# Design review: a nanobody against cyanobacterial MazF

The target was MazF (transcriptional modulator of MazE/toxin) from Cyanophyceae.

Target sequence: MQNYQPGSVILLKLPFSDAVTFKLRPVLLLLDTGDNDVIVARITSQITQTAFDVEIIEWQQAGLMRPSVVRLHKLNTVEKRLLERQLGTLQSNDWEKVRQHINQIWSSI

Starting nanobody, numbered sequentially: QLQLVESGGGLVQAGGSMRLSCAASRNSRMALHGWHRQAPGKQRELVAKILAHFIAYADSVKGRFTISRDNTKNTVYLQMNSLKVEDTAVYYCAALSIEEAKLYWGQGTQVTVSS

Predicted structure:
Amino acid sequence: MQNYQPGSVILLKLPFSDAVTFKLRPVLLLLDTGDNDVIVARITSQITQTAFDVEIIEWQQAGLMRPSVVRLHKLNTVEKRLLERQLGTLQSNDWEKVRQHINQIWSSI
Amino acid sequence: QLQLVESGGGLVQAGGSMRLSCAASRNSRMALHGWHRQAPGKQRELVAKILAHFIAYADSVKGRFTISRDNTKNTVYLQMNSLKVEDTAVYYCAALSIEEAKLYWGQGTQVTVSS
Repeated sequence: MQNYQPGSVILLKLPFSDAVTFKLRPVLLLLDTGDNDVIVARITSQITQTAFDVEIIEWQQAGLMRPSVVRLHKLNTVEKRLLERQLGTLQSNDWEKVRQHINQIWSSI
Repeated sequence: QLQLVESGGGLVQAGGSMRLSCAASRNSRMALHGWHRQAPGKQRELVAKILAHFIAYADSVKGRFTISRDNTKNTVYLQMNSLKVEDTAVYYCAALSIEEAKLYWGQGTQVTVSS
């Protein structure tokens, strides 16, 4: 049983079209919905940034291997069983920036 | 110039239904979407907003209106059921662009609910 907390950086299992092989991608856990599902945001090391990206300053301490951003327009609800393992946790300053940015986006409209 | 374009407004009897649509005038990526309305003599108010699966509604429309997004067409809808005369307003769609961090508004579409 995996009980991840908000702010956790986790490898997500993404199935290929054959439904047998999987690719692992880092995600940020935002919320446990309390029913075997979690809400996650994509993490990427791509250099292109959007207004919905939050730079992770302490990416090494969060368990990432490259400078990365959280992509807040790439949110998914996923089953907890697809969460393979935790890489780390966002440092408090990075987590607070994510929380503030989500609230700013949500309140802009 | 990028614009949001509403469609689907018009005249409807109380108790009826109507669906509004909102699309960008160009192929542009939008993330946060919303519907606002402005009745005569009143301030513009939020009706519904959506970001991925996060959705919020104004209390006055909960249970009657549904916001949704077609990811394949990048179009946002407002399904309005059990319409009331007080729903009469100009309805505006809004969206926050991914590339520009800019809030866009449509020009509005009139919804008139007659008793």

All structures and binding effects were predicted by computation, and none was measured.

## 1. A31L and I98A

In the starting design, the first parent, Ala31 rested against target Phe52. Binder Ile98 contacted target Thr50, Phe52 and His73 and shared a backbone hydrogen bond with Ala51. Predicted affinity after the substitutions stood about level with that of the parent, which was retained. Leu31 reached target Phe52, His73 and Ile105, perhaps offsetting the packing lost at position 98.

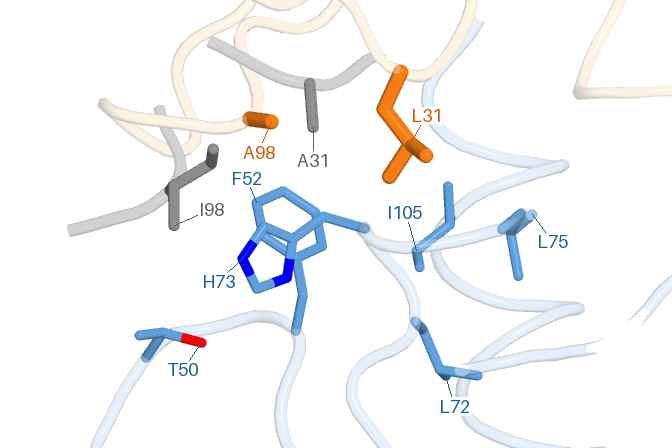
A31L and I98A (old side chains gray, new orange) near target Phe52, His73 and Ile105 (blue). Throughout, dashed lines are the polar contacts of just the one model drawn; the description keeps to bonds found in a majority of the models.

## 2. H53Y and L103I

Binder His53 grazed target Thr77, while Leu103 brushed target Ser108 and Ile109. These substitutions were predicted to make the binder far inferior to the parent. No reliable complex emerged to explain why.

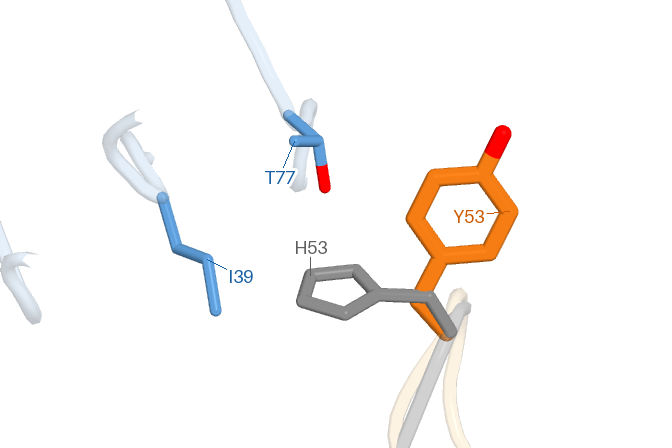
H53Y overlaid on the parent's pose, near target Ile39 and Thr77.

## 3. L32Y and L96W

Binder Leu32 sat against target Ile105, Trp106 and Ile109, and Leu96 against target Phe52. For this pair, computed binding was much lower. The binder could not be placed with confidence, possibly because these sites lacked room for aromatic rings.

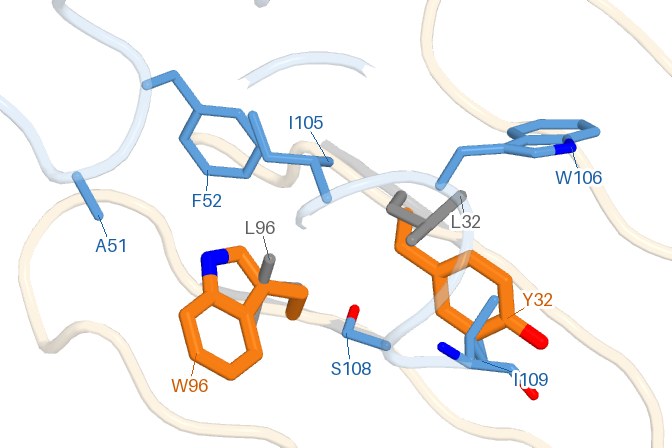
L32Y and L96W overlaid on the parent's pose, near target Phe52, Ile105 and Trp106.

## 4. H33A, H53K and S97I

Binder His33, His53 and Ser97 lightly touched target Ile109, Thr77 and Phe52, respectively. In modelled binding the variant was improved, and it became the parent. Lys53 lay against target Thr33 and formed salt bridges with Asp35 and Asp37, while Ala33 and Ile97 made little or no contact. Charge pairing was a plausible cause, although H53K was not tested alone.

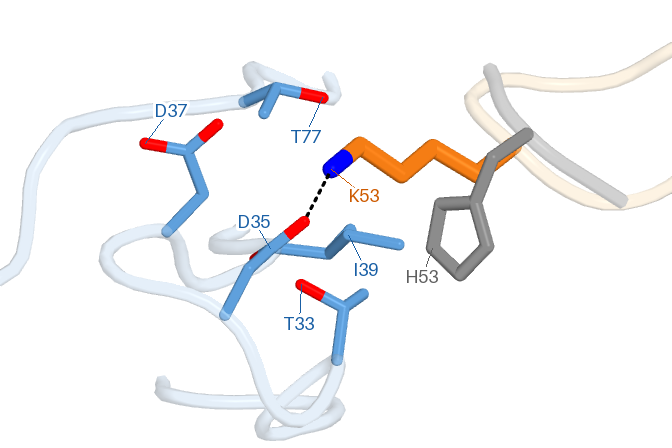
H53K near target Thr33, Asp35 and Asp37, with the old binder overlaid on the new pose.

## 5. A31L and A101W

Binder Ala31 skimmed target His73, and Ala101 nestled against target Thr50, Phe52 and His73. The prediction was a far poorer binder than the parent. Leu31 made the same contacts as in design 1, and Trp101 met target Ala51, Phe52 and Ile105. Binder Leu96 lost target Phe52, suggesting that the indole crowded this patch.

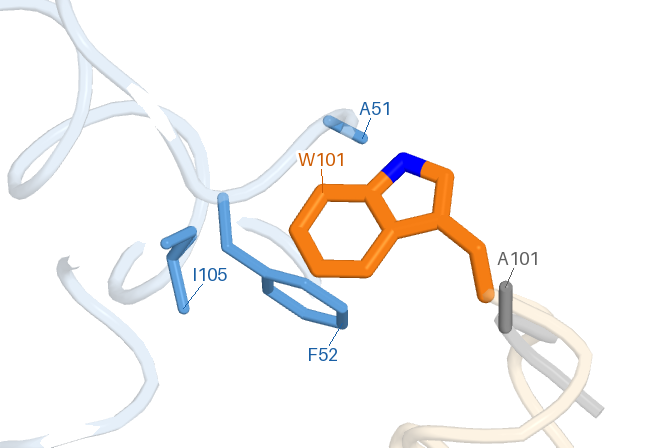
A101W near target Ala51, Phe52 and Ile105, with the old binder overlaid on the new pose.

## 6. I98Q and L103N

Binder Ile98 leaned on target Lys74, and Leu103 on target Ile109. Expected affinity stood roughly level with that of the parent, which was kept. Gln98 contacted target His73 and Asn103 hydrogen-bonded to target Ser108, which may have compensated for the lost hydrophobic contact.

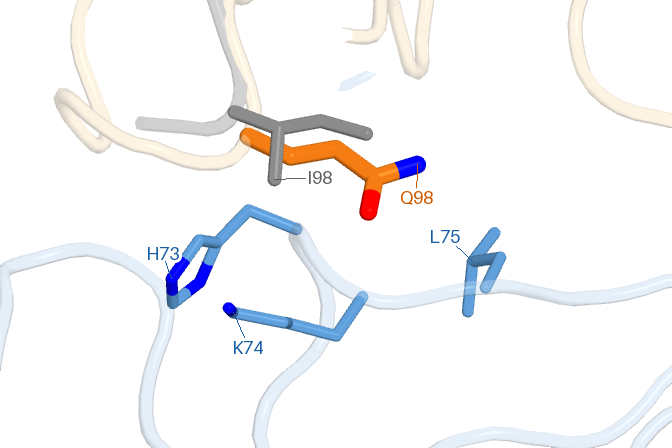
I98Q near target His73, Lys74 and Leu75.

## 7. I50R and A52G

Binder Ile50 brushed target Trp106, and Ala52 abutted target Ile39. The substitutions made the binder greatly inferior in predicted binding. Arg50 stayed peripheral, Gly52 held no steady contact, and Lys53 lost both salt bridges. A more flexible or rearranged CDR2 may have displaced the lysine.

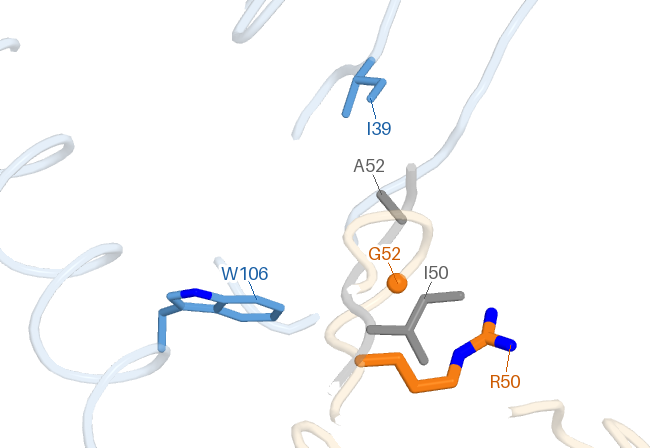
I50R and A52G near target Ile39 and Trp106.

## 8. R29D and A31L

Binder Arg29 had no persistent contact, and Ala31 only grazed target His73. Computed binding was higher, and this design became the parent. Leu31 engaged target Phe52, His73 and Ile105, although Lys53 lost its bridge to target Asp35. Fuller hydrophobic packing probably helped, but Asp29, still away from the target, could have contributed through charge.

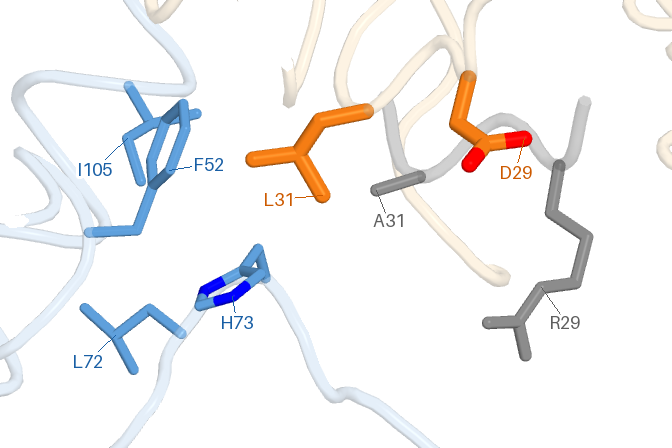
R29D and A31L, with target Phe52, His73 and Ile105.

## 9. I98A and A101G

Binder Ile98 rested on target His73, and Ala101 on target Phe52. Binding-wise, the variant was predicted to be impaired. Both smaller residues kept only glancing contacts, presumably leaving these rings less well covered.

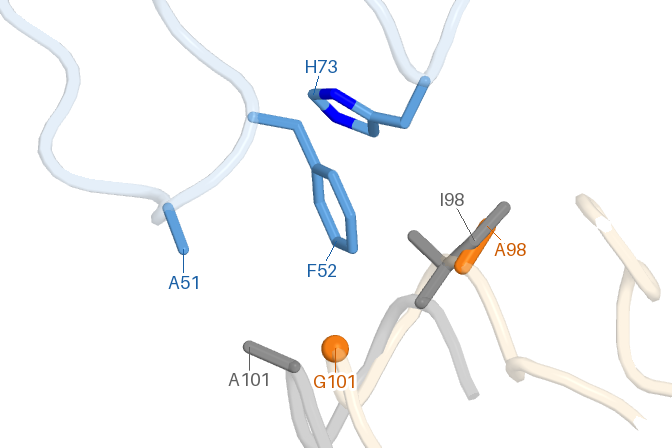
I98A and A101G near target Ala51, Phe52 and His73.

## 10. M30I and I98A

Binder Met30 made no steady contact, while Ile98 met target His73. This design was expected to be a poorer binder than the parent. Ile30 stayed off the target, Ala98 still reached His73, and Lys53 regained target Asp35, so the contacts did not explain the decline.

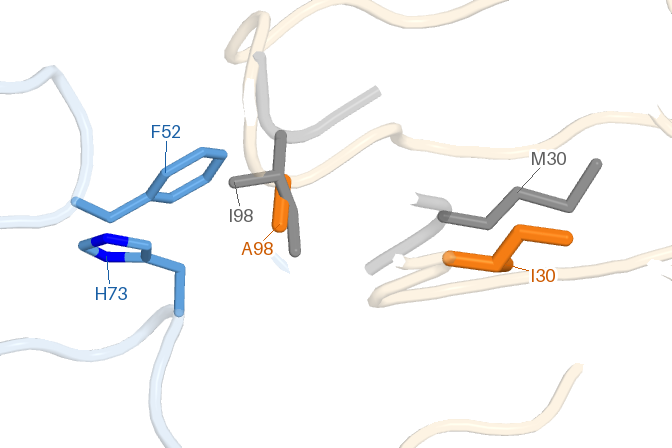
M30I and I98A, with target Phe52 and His73.

## 11. A33S and I98A

Binder Ala33 skimmed target Ile109, and Ile98 lay against target His73. Predicted affinity stood below the parent's. Both contacts persisted, and Lys53 again bridged to target Asp35. The recurring declines with I98A suggested that isoleucine's bulk mattered, without isolating it.

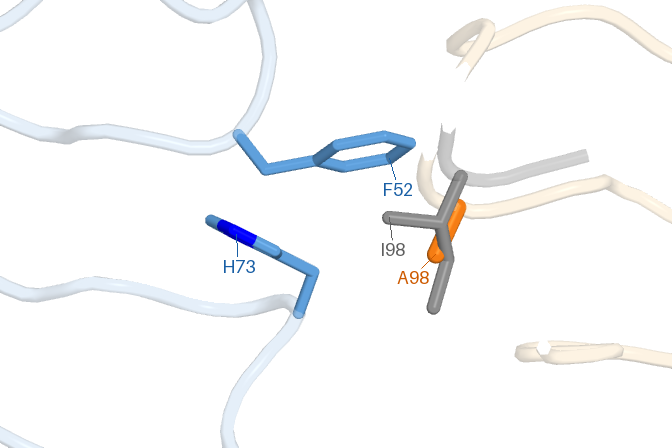
I98A near target Phe52 and His73.

## 12. A33M and A52Y

Binder Ala33 and Ala52 lightly touched target Ile109 and Leu75, respectively. In modelled binding, the substitutions left the design far inferior to the parent. Met33 and Tyr52 only grazed target Ile109 and Thr77, while binder Leu31 lost its packing. The added bulk may have shifted CDR1 off its patch.

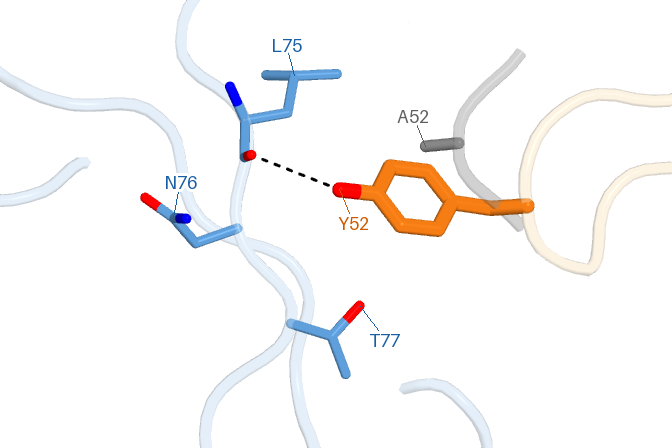
A52Y near target Leu75, Asn76 and Thr77.

## 13. K49Y, I50W and L51T

Binder Lys49 hydrogen-bonded to the backbone of target Trp106 and lay along Trp106 and Ile109. Binder Leu51 pressed on the same tryptophan, which Ile50 brushed. Predicted binding was far lower, with no dependable pose. Losing the hydrogen bond and nearby aliphatic packing was a possible cause.

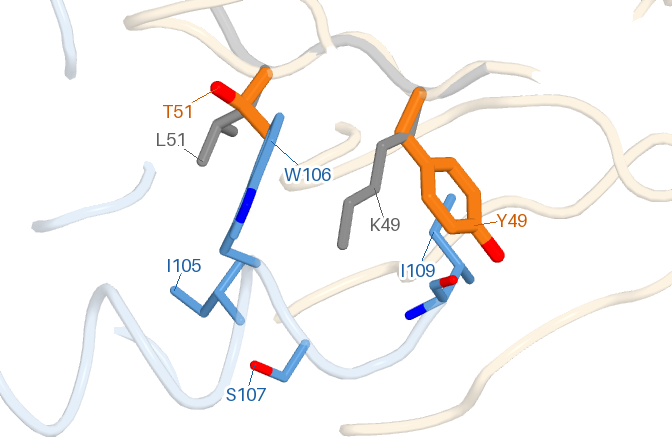
K49Y and L51T overlaid on the parent's pose, near target Trp106 and Ile109.

## 14. A52V and L103V

Binder Ala52 scarcely reached target Leu75, and Leu103 contacted target Ile109. The variant's computed binding was improved, making it the parent. Val52 settled against target Leu75 and Val103 against target Ser108 and Ile109, though Lys49 slipped off Ile109. Compact, branched side chains apparently fitted one or both sites better.

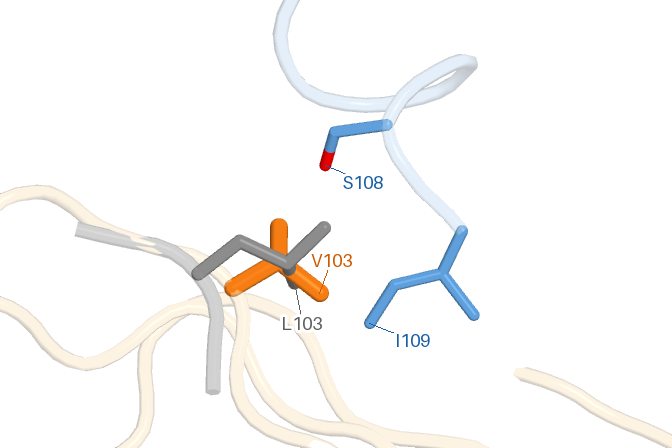
L103V near target Ser108 and Ile109.

## 15. L31M, K49T and A95L

Binder Leu31 covered target Phe52, His73 and Ile105, Lys49 bonded to target Trp106, and Ala95 grazed target Ile109. A much poorer binder than the parent was predicted, and its placement was uncertain. Threonine was probably too short to keep lysine's hydrogen bond, but the other substitutions could also have hurt.

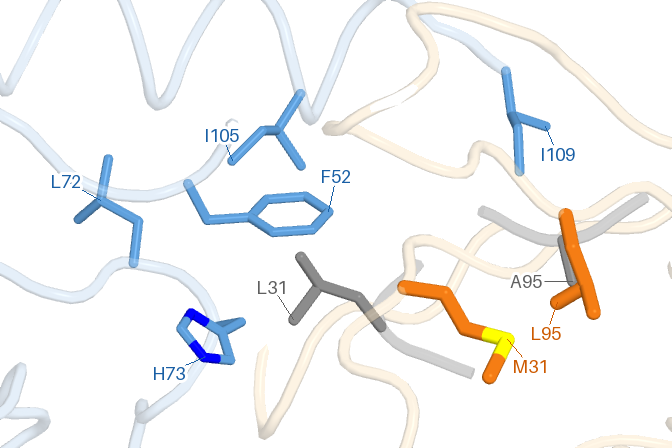
L31M and A95L overlaid on the parent's pose, with target Phe52, His73, Ile105 and Ile109.

## 16. L32I and F54V

Binder Leu32 contacted target Ile105, Trp106 and Ile109, while Phe54 spanned target Leu31, Ile39 and Trp106. Predicted affinity stood above the parent's, and both substitutions were carried forward. Ile32 kept leucine's partners, whereas Val54 kept only Trp106. Lys49 regained target Ile109, and Lys53 gained target Thr33 and Ile39, perhaps because removing the ring let CDR2 settle closer.

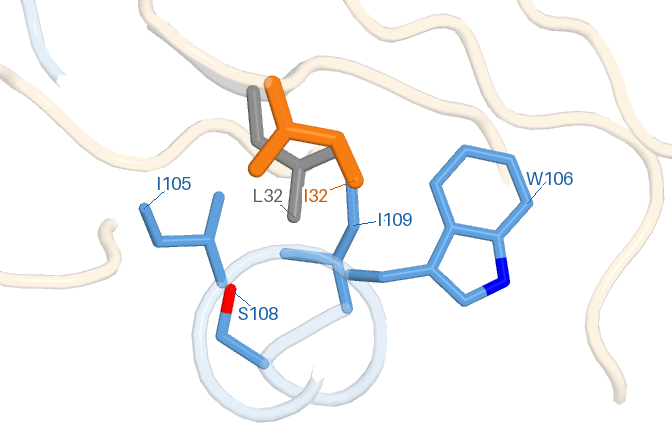
L32I near target Ile105, Trp106 and Ile109.

## 17. L96V and I98Q

Binder Leu96 bridged target Phe52 and Ile105, and Ile98 covered target Phe52 and His73. The pair was predicted to make the binder far inferior. Val96 retained only Phe52, Gln98 merely brushed His73, and binder Leu51 and Val103 also lost contacts. Since I98Q was tolerated in design 6, shortening Leu96 seemed the likelier cause, although the parents differed.

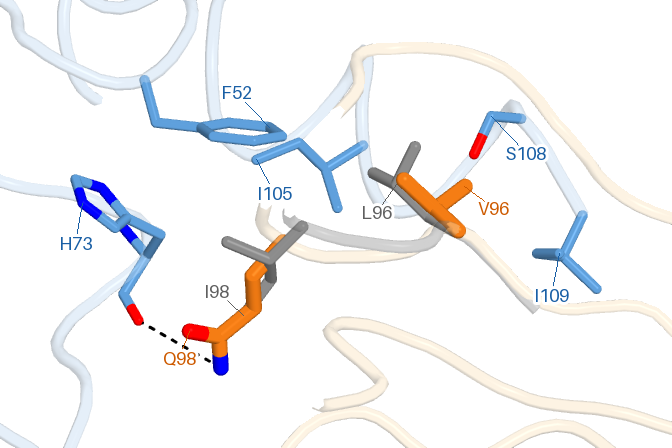
L96V and I98Q near target Phe52, His73 and Ile105.

## 18. L51I and A101G

Binder Leu51 sat among target Leu75, Ile105 and Trp106, and Ala101 touched target Phe52. Expected binding was much lower, and no trustworthy pose was found. Altered branching at 51 or a looser CDR3 could have been responsible.

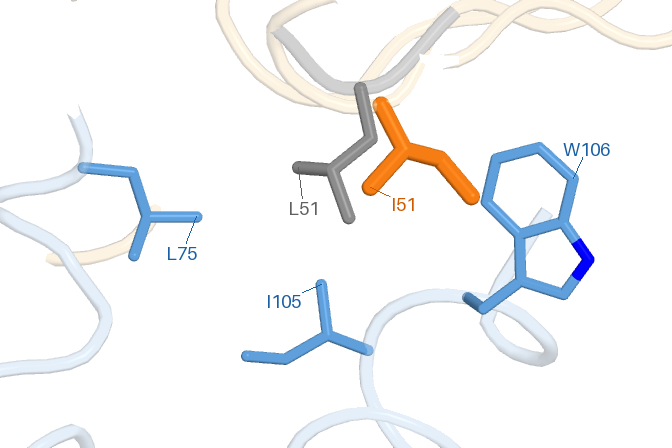
L51I overlaid on the parent's pose, near target Leu75, Ile105 and Trp106.

## The final design and the target's preferences

Design 16 was the best overall, with predicted binding far better than the start and a confidently modelled interface. It carried R29D, A31L, L32I, H33A, A52V, H53K, F54V, S97I and L103V.

Final sequence: QLQLVESGGGLVQAGGSMRLSCAASRNSDMLIAGWHRQAPGKQRELVAKILVKVIAYADSVKGRFTISRDNTKNTVYLQMNSLKVEDTAVYYCAALIIEEAKVYWGQGTQVTVSS

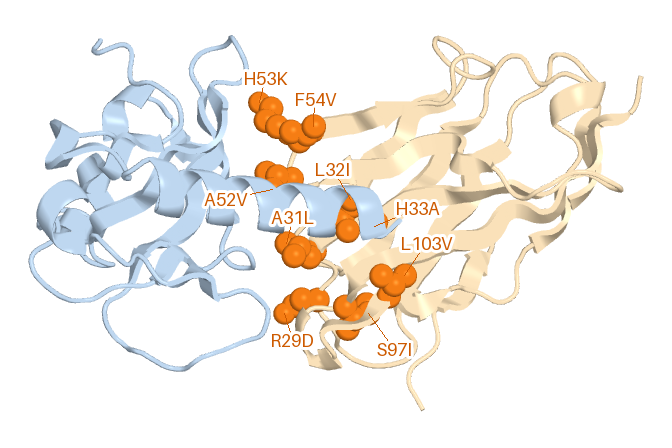
The final complex, with the target pale blue, the binder pale orange and substituted side chains as orange spheres.

Substitutions always came in groups, so preferences at single positions remained inferences. The predictions favored aliphatic side chains over two adjoining patches. Binder Ile32, Leu51, Val54, Ala56, Ala94 and Val103 covered the target's helix end at Ile105, Trp106 and Ile109, while binder Leu31, Leu96, Ile98 and Ala101 gathered around target Phe52 and His73. They also favored valine at 52 against target Ile39 and Leu75, lysine at 49 for the backbone of target Trp106, and lysine at 53 for target Asp35 and Asp37.

The predictions disfavored designs that put large aromatics at binder positions 32, 52, 53, 96 or 101, replaced Lys49 or Leu51, shortened Leu96, or introduced glycine at 52 or 101. Designs with alanine at 98 usually fared worse too.